The target is a bacterial Holliday junction resolvase.

Target sequence: MSKSQRDKGKRFEREVVNTLKEHGFQAKRIPLSGSQEGFKGDIIFRKDDYSKELLGECKSRGSGFKLIYDSLEKDDADVLFIKQDRKDTLVVLSLENYIKIAS

Starting binder sequence: QPPYVQLNFWVEGGSAEVLRRTVERIRARVEEDRGKRVGIQVLVLSYAMQRAHEAELEKIKAENPHVEAFQVLVDEEALAAQ

Predicted structure:
Amino acid sequence: MSKSQRDKGKRFEREVVNTLKEHGFQAKRIPLSGSQEGFKGDIIFRKDDYSKELLGECKSRGSGFKLIYDSLEKDDADVLFIKQDRKDTLVVLSLENYIKIAS
Amino acid sequence: QPPYVQLNFWVEGGSAEVLRRTVERIRARVEEDRGKRVGIQVLVLSYAMQRAHEAELEKIKAENPHVEAFQVLVDEEALAAQ
């Protein structure tokens, strides 16, 4: 991955963290330096001191997510449920809607 | 092969009480996932807390064979703000 792509990913991580914090969540980017092989996650966040810590993965691409966005936007859906065979069902929603539900 | 899980903890504060409570939380979740392969990640606010948690996690790992690895990371942004 190029330096430009890494910088774009870091900016997106900060954007997600900042949005969560603006809405009262605690959120932080996980330091990349010092992390060992086998450990994952881009951000850690929680609603408050009494809530369980959640691990977040942040992925930003110029393309490749069209079906997801089309499905949510075209039908004005609040949430999208998707499934691949032999995998768990996933719930996909906007960050705005996630914040409304989790607050 | 048993499933792998990563347990994540975000620790604020620097007192012995914070350390004690965090260790209790870690032990409880390690017990809940007995039968799985466990890795433990902890984010702390200082190098002193890093060393303190590392010492406790060494004990937890020694006592619990299903805990395969741990790491304690320091929030460098919080350090810079001090």
């Amino acid at each position: 991955m190029s330096k430009s792509q890494r910088d774009k990913g870091k900016r997106f991580e900060r954007e997600v963290v900042n949005t969560l914090k603006e809405h009262g969540f605690q959120a932080k980017r996980i330091p990349l330096s010092g992390s060992q092989e086998g450990f994952k996650g881009d951000i850690i966040f929680r609603k408050d001191d009494y809530s369980k810590e959640l691990l977040g993965e942040c992925k930003s691409r110029g393309s490749g997510f069209k079906l997801i966005y089309d499905s949510l936007e075209k039908d004005d859906a609040d949430v999208l449920f998707i499934k691949q065979d032999r995998k768990d069902t996933l719930v996909v929603l906007s960050l705005e809607n996630y914040i409304k539900i989790a607050s | 092969q048993p499933p792998y899980v990563q347990l994540n903890f975000w620790v604020e504060g620097g007192s012995a009480e914070v350390l004690r409570r965090t260790v209790e939380r870690i032990r409880a979740r390690v017990e809940e996932d007995r039968g799985k392969r466990v890795g433990i990640q902890v984010l702390v606010l200082s190098y002193a807390m890093q060393r303190a948690h590392e010492a406790e996690l060494e004990k937890i790992k020694a006592e619990n064979p299903h805990v395969e690895a741990f790491q304690v990371l320091v929030d460098e942004e919080a350090l810079a703000a001090q």

All structures and outcomes described here are computed predictions, and real binding may differ.

Trial 1 makes the swaps Trp10Leu, Pro65Ser, Phe70Ile and Gln71Arg. On the binder's first strand, Trp10 lies against the target's Gln26, Ala27, Lys28 and Ile44. On the third, Phe70 grazes the target and Gln71 meets its Ser35, Gln36 and Phe39, while loop residue Pro65 makes no lasting contact. The variant comes out ahead in the prediction, and all four swaps carry forward. Leu10 keeps the same packing, suggesting that a smaller hydrophobic side chain suffices, and Arg71 retains the partners of Gln71. No single swap can be credited.

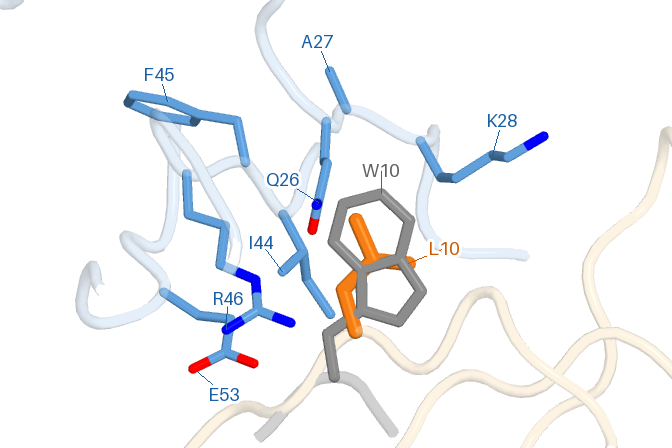
Trp10Leu beside the target's Gln26, Lys28 and Ile44, with the old side chain gray, the new one orange and target residues blue. The close-ups each come from a single predicted structure, whose polar contacts are dashed; the text follows the consensus of the predictions, so the two can differ.

Trial 2 tries Phe9Tyr, Ile70Phe and Leu73Phe in the binder's strands, where the old residues touch the target's Glu53, Phe39 (faintly) and Pro31, respectively. Predicted affinity falls sharply, so the swaps are dropped. Phe73 adds contact with the target's Ile30, but Tyr9 loosens from Glu53 and the binder's Arg29 loses its salt bridge to that residue. The ring at 73 may be too bulky to let the rest settle.

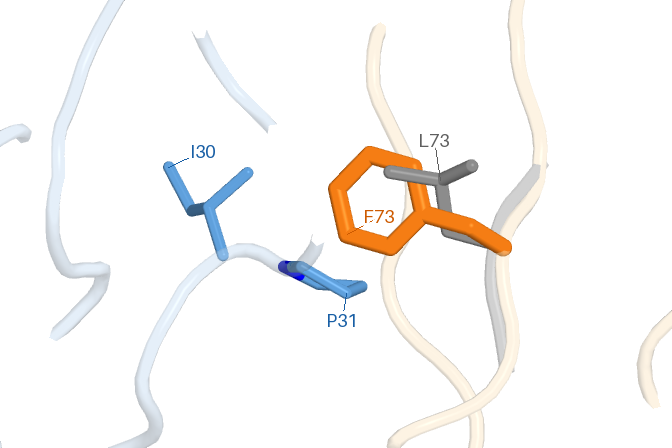
Leu73Phe next to the target's Ile30 and Pro31.

Trial 3 combines Gln6Tyr, Asn8Val, Leu10Met and Arg71Ile. Along the binder's first strand, Gln6 hydrogen bonds to the target's Lys40 backbone, Asn8 rests on Ile44 and Leu55, and Leu10 covers Gln26 to Lys28. Binder Arg71 hydrogen bonds to the target's Ser35. This set comes out far behind in the prediction and is discarded. No reliable binding arrangement emerges, perhaps because several polar side chains are lost together.

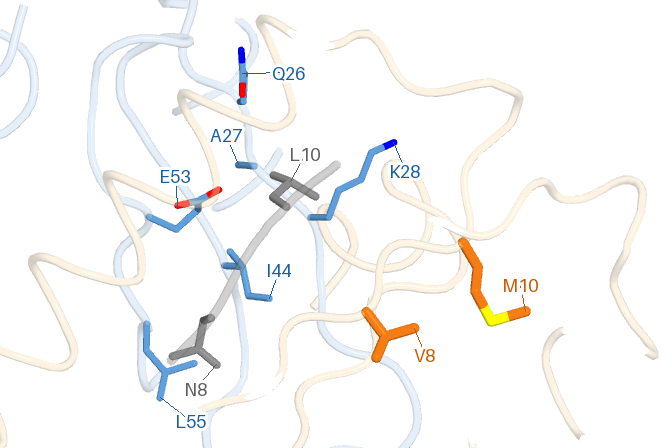
Leu10Met and Asn8Val, overlaid on the earlier design's pose, near the target's Lys28, Ile44 and Leu55.

Trial 4 introduces Glu12Pro, Arg29Met, Leu43Ile and Leu73Phe. The binder's loop residue Glu12 touches the target's Gln26, and Arg29, on its first helix, pairs with the target's Glu53. Leu43, on the second strand, spans the target's Lys28, Pro31 and Ile44, with Leu73 also on Pro31. The swaps are expected to reduce affinity greatly and are not kept. Pro12 shifts to the target's Asp49, Met29 cannot form the salt bridge, and Ile43 holds only Ile44. Branching nearer the backbone may cost position 43 its reach.

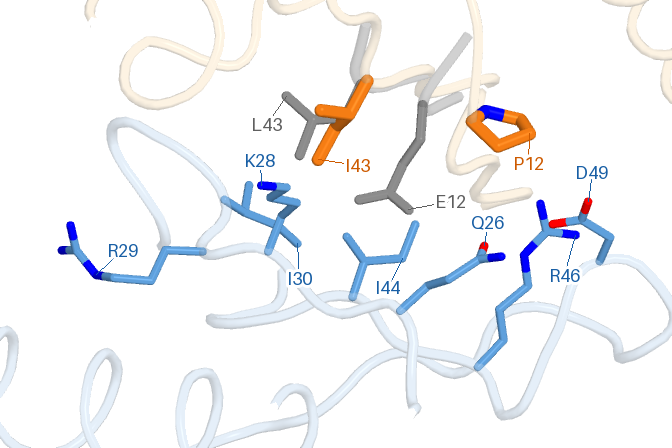
Leu43Ile and Glu12Pro with the target's Gln26, Lys28, Ile44 and Asp49.

Trial 5 applies Leu10Lys, Glu12Arg and Leu73Val to binder residues that contact the target's Gln26 to Lys28 stretch and Pro31. The prediction puts it far behind the best design so far, which stands. The variant cannot be placed with confidence. Two new positive charges near the target's Lys28 could be repelled.

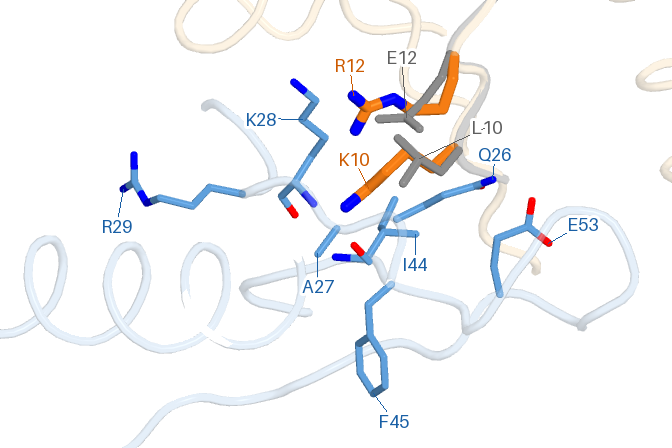
Leu10Lys and Glu12Arg, superimposed on the earlier design's pose, near the target's Gln26 and Lys28.

Trial 6 makes one swap, Leu45Glu, in a binder loop where leucine only brushes the target's Lys28. It is expected to enhance affinity and joins the best design so far. Glu45 lies along Lys28 and forms a salt bridge with it, while the binder's Leu43 gains contact with the target's Ile30. Because this swap stands alone, the gain belongs to it, most likely through the pairing of opposite charges.

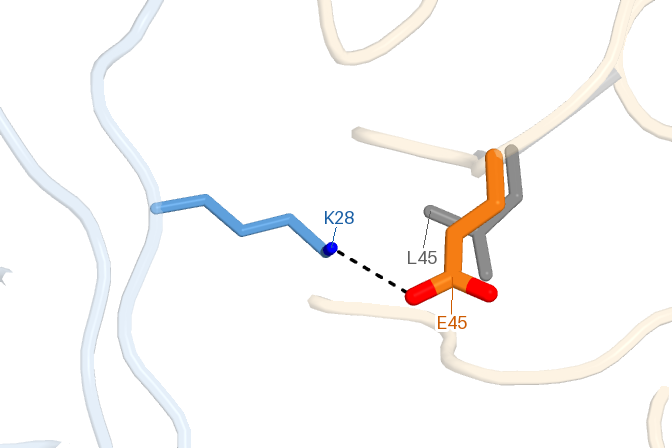
Leu45Glu beside the target's Lys28.

Trial 7 tests Leu10Trp, Leu43Gln and Glu45Gln. All three old residues touch the target's Lys28, and both leucines also contact Ile44. A large loss of affinity is predicted, and the variant is set aside. Trp10 reaches further, to the target's Arg46, but polar Gln43 only skims its hydrophobic patch and neutral Gln45 lets go of Lys28. Since the starting design accommodated Trp10, those two losses are the likelier cause.

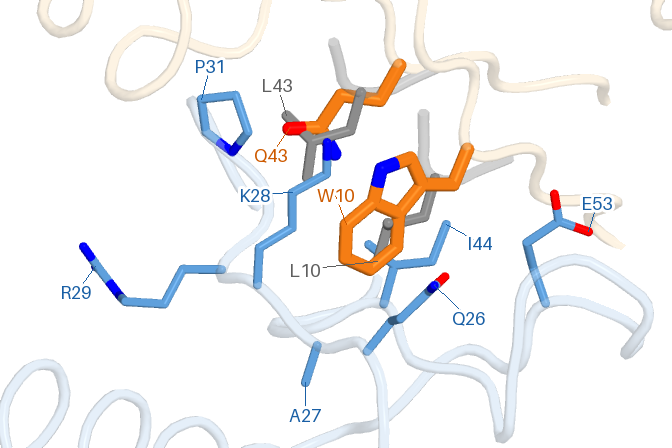
Leu10Trp and Leu43Gln among the target's Lys28, Pro31, Ile44 and Glu53.

Trial 8 brings Ile40Tyr, Gln41Met and Glu76Met. On the binder's second strand, Ile40 grazes the target's Phe39 and Gln41 leans on it. Glu76, in the third helix, touches the target's Pro31. The variant falls far behind in the prediction and is abandoned. Met41 adds contact with the target's Ile30, but Met76 disengages, binder Leu43 loses Ile30, and binder Tyr4 leaves the target's Gly38. The added hydrophobic bulk may displace existing contacts.

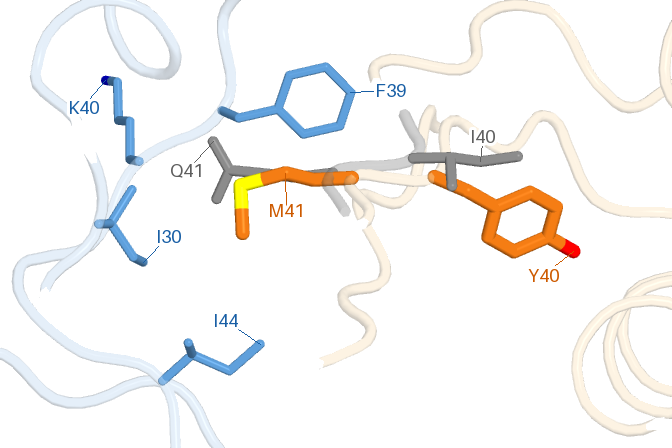
Gln41Met and Ile40Tyr near the target's Ile30 and Phe39.

Trial 9 replaces three binder glutamates through Glu45Tyr, Glu76Tyr and Glu77Leu. Glu45 pairs with the target's Lys28, while in the third helix Glu76 touches Pro31 and Glu77 pairs with Lys21. Expected affinity drops steeply, so the glutamates stay. The variant has no dependable modelled position on the target, plausibly because it sheds negative charge facing a positive surface.

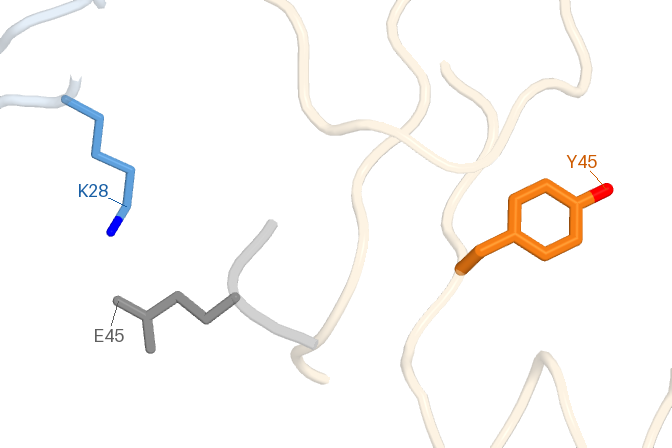
Glu45Tyr, overlaid on the earlier design's pose, beside the target's Lys28.

Trial 10 consists of Phe9Tyr, Glu12Asp and Arg71Gln. Binder Phe9 touches the target's Glu53, Glu12 touches Gln26, and Arg71 hydrogen bonds to Ser35 and Gln36. Predicted affinity is about the same, and the best design so far is retained. Tyr9 loosens, but Asp12 gains a salt bridge to the target's Lys28, and Gln71 hydrogen bonds to Gly34 and Gln36. Gains and losses may cancel, and either long polar residue seems workable at 71.

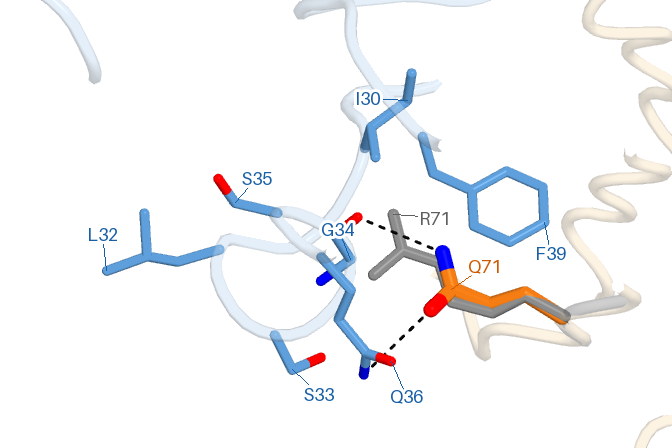
Arg71Gln along the target's Gly34, Ser35, Gln36 and Phe39.

Trial 11 makes the swap Ala16Glu in the binder's first helix, where alanine has no persistent target contact. The prediction is essentially unchanged, and Ala16 stays. Glu16 finds no partner either, suggesting that negative charge needs to be well placed to help.

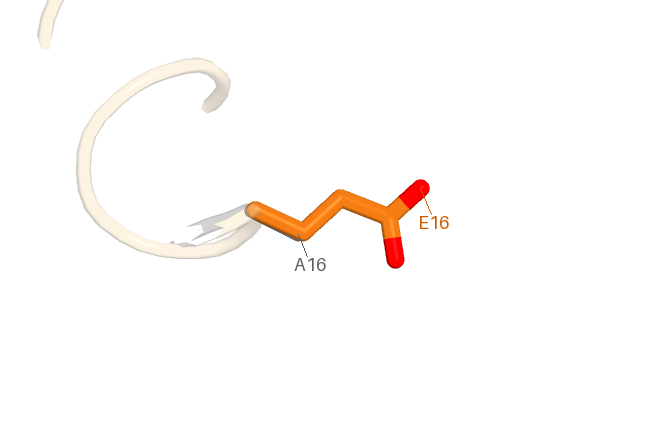
Ala16Glu, with no target residue near enough to draw.

Trial 12 joins Asn8Gly, Leu43Tyr, Leu73Phe and Glu77Arg. Binder Asn8 contacts the target's Ile44 and Leu55, both leucines meet Pro31, and Glu77 pairs with Lys21. Together the swaps are expected to reduce affinity substantially, and none is adopted. Gly8 gives up its packing, Tyr43 misses the target's Ile30, and Phe73 extends to Phe39. Arg77 puts a positive charge near Lys21, probably turning attraction into repulsion.

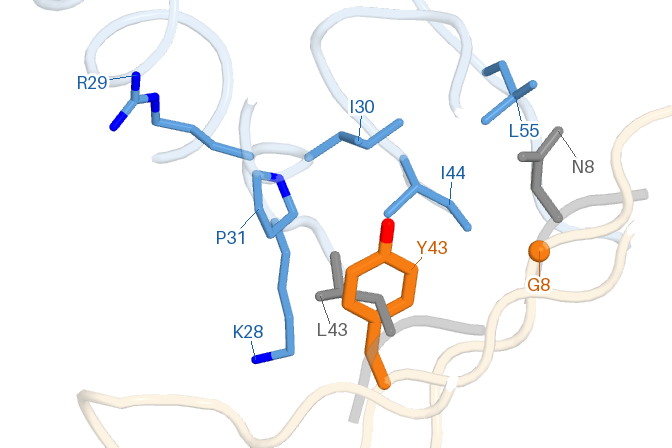
Leu43Tyr and Asn8Gly with the target's Ile30, Pro31, Ile44 and Leu55.

Trial 13 tries Lys59Arg in the binder's second helix, at a residue with no regular target contact. It comes out level in the prediction and is not taken up. Arg59 keeps the same charge and also stays clear of the target, which likely explains the tie.

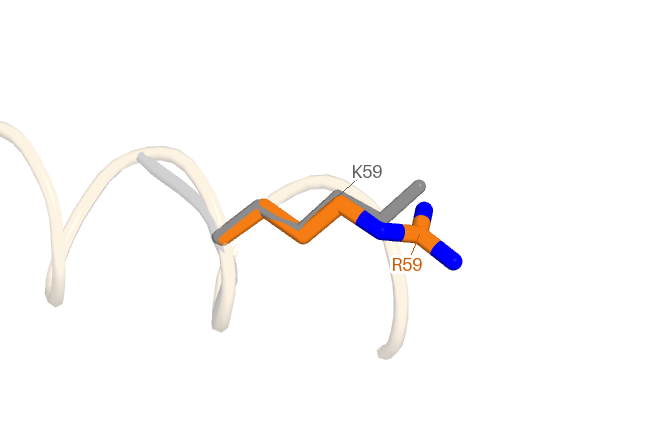
Lys59Arg, with no target residue within drawing range.

Trial 14 combines Arg29Glu, Glu45Val, Ala69Tyr and Leu73Val. Binder Arg29 and Glu45 form salt bridges with the target's Glu53 and Lys28, while third-strand Ala69 and Leu73 touch Phe39 and Pro31. The result lands far behind in the prediction and is dropped. Glu29 pairs with the target's Lys52 instead, and Tyr69 hydrogen bonds to Glu37. These gains apparently fail to offset Val45 losing the Lys28 salt bridge and binder Leu43 slipping off the target's Ile30 and Ile44.

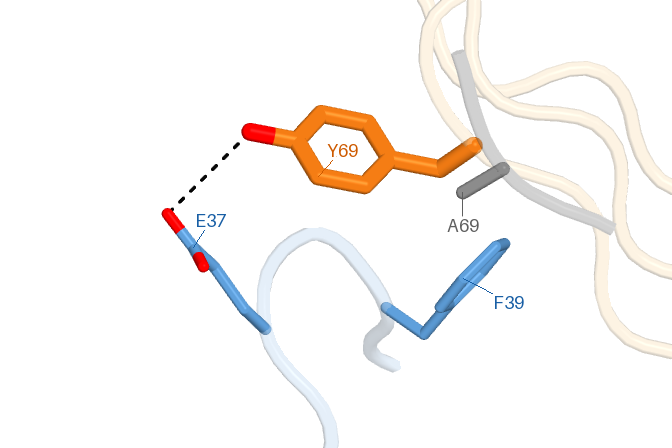
Ala69Tyr beside the target's Glu37 and Phe39.

Trial 15 makes Gln6Trp, Asn8Glu, Glu12Asn and Gln41Tyr. The binder's two glutamines contact the target's Phe39, with Gln6 also bonding to the Lys40 backbone. Binder Asn8 meets Ile44 and Leu55, and Glu12 meets Gln26. Much weaker binding is predicted, so the swaps are left behind. Glu8 takes over the Lys40 bond but leaves Ile44, Trp6 loses Phe39, and Tyr41 replaces binder Tyr4 at the target's Gly38. The larger side chains seem to reshuffle contacts around this target loop at a net cost.

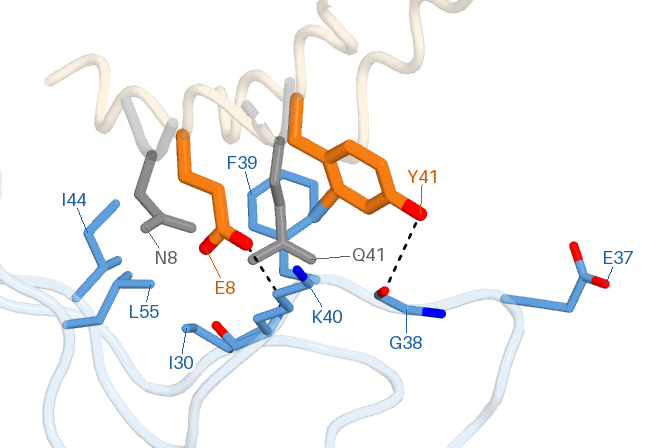
Asn8Glu and Gln41Tyr around the target's Gly38, Phe39, Lys40 and Leu55.

Trial 16 applies Tyr4Gly, Ile40Leu and Ala69Gly. First-strand Tyr4 hydrogen bonds to the target's Gly38 backbone, Ile40 grazes Phe39, and Ala69 rests on it. Little change in affinity is expected, and the best design so far remains. Gly4 loses contact, while Leu40 and Gly69 only brush Phe39. These edge contacts appear dispensable, so the loss of the Tyr4 contact probably does not explain earlier setbacks by itself.

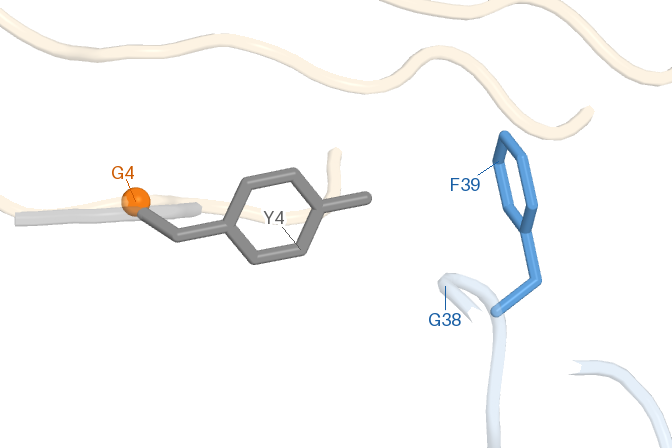
Tyr4Gly near the target's Gly38 and Phe39.

Trial 17 tests Tyr4Phe, Arg25Val, Ile40Phe and Asp75Leu. Binder Tyr4 and Ile40 sit by the target's Gly38 and Phe39. Arg25, in the first helix, pairs with the target's Glu53, and loop residue Asp75 pairs with Lys28. The swaps are expected to reduce affinity markedly and are discarded. Both phenylalanines make only faint contact, Val25 makes none, and Leu75 touches Lys28 without a complementary charge. The lost salt bridges are the likeliest cause.

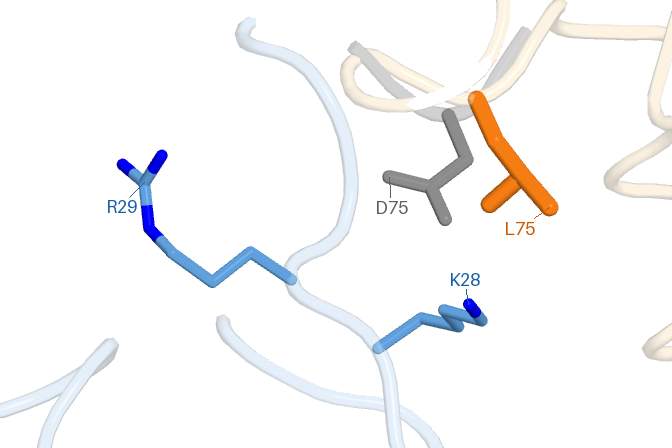
Asp75Leu beside the target's Lys28 and Arg29.

Trial 18 introduces Glu31Arg, His53Phe and Leu73Ala. The binder's helical residues Glu31 and His53 have no stable target contact, while Leu73 lies on the target's Pro31. This variant comes out ahead in the prediction, and all three swaps are kept. Arg31 and Phe53 remain off the interface, and Ala73 still touches Pro31. Binder Ile70 gains a backbone hydrogen bond to the target's Gln36, and Arg71 trades its Ser35 bond for one to the Pro31 backbone. Alanine may let the third strand settle closer, though the helix swaps could contribute.

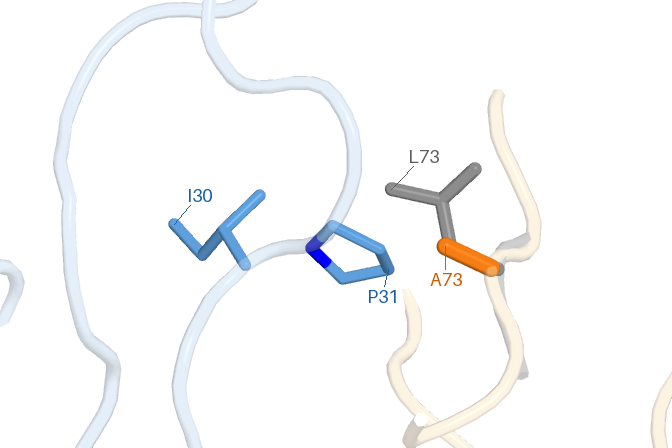
Leu73Ala next to the target's Ile30 and Pro31.

The best design overall carries the swaps from trials 1, 6 and 18. It comes out far ahead of the start in the prediction, with a confidently modelled interface.

Final binder sequence: QPPYVQLNFLVEGGSAEVLRRTVERIRARVREDRGKRVGIQVLVESYAMQRAFEAELEKIKAENSHVEAIRVAVDEEALAAQ

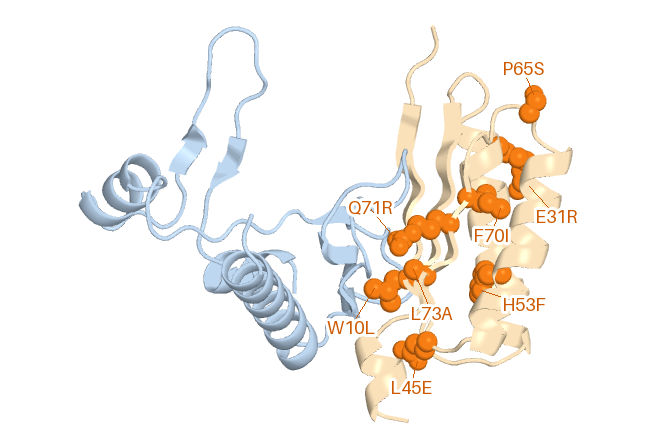
The final complex, with the target pale blue, the binder pale orange and side chains that differ from the start as orange spheres.

The predictions favor acidic binder residues facing this target's positive charges, especially Glu45 and Asp75 at Lys28, supported by Glu76 near the target's Arg29. They also favor leucines at binder positions 10 and 43 over the target's Lys28 and Ile44, with Leu43 reaching Ile30 and Pro31. Polar Gln6, Asn8 and Gln41 suit the surface around the target's Phe39 and Leu55, as does arginine or glutamine at 71 beside Gln36. Binder Arg25 complements the target's Glu53, and the preferred design has a small alanine at 73.

The predictions disfavor removing acids near the target's lysines, adding positive charge there, replacing Leu43, and placing large aromatic rings at binder positions 6, 41 or 73. Most of these lessons come from combined swaps, so the best-isolated evidence is for glutamate at 45.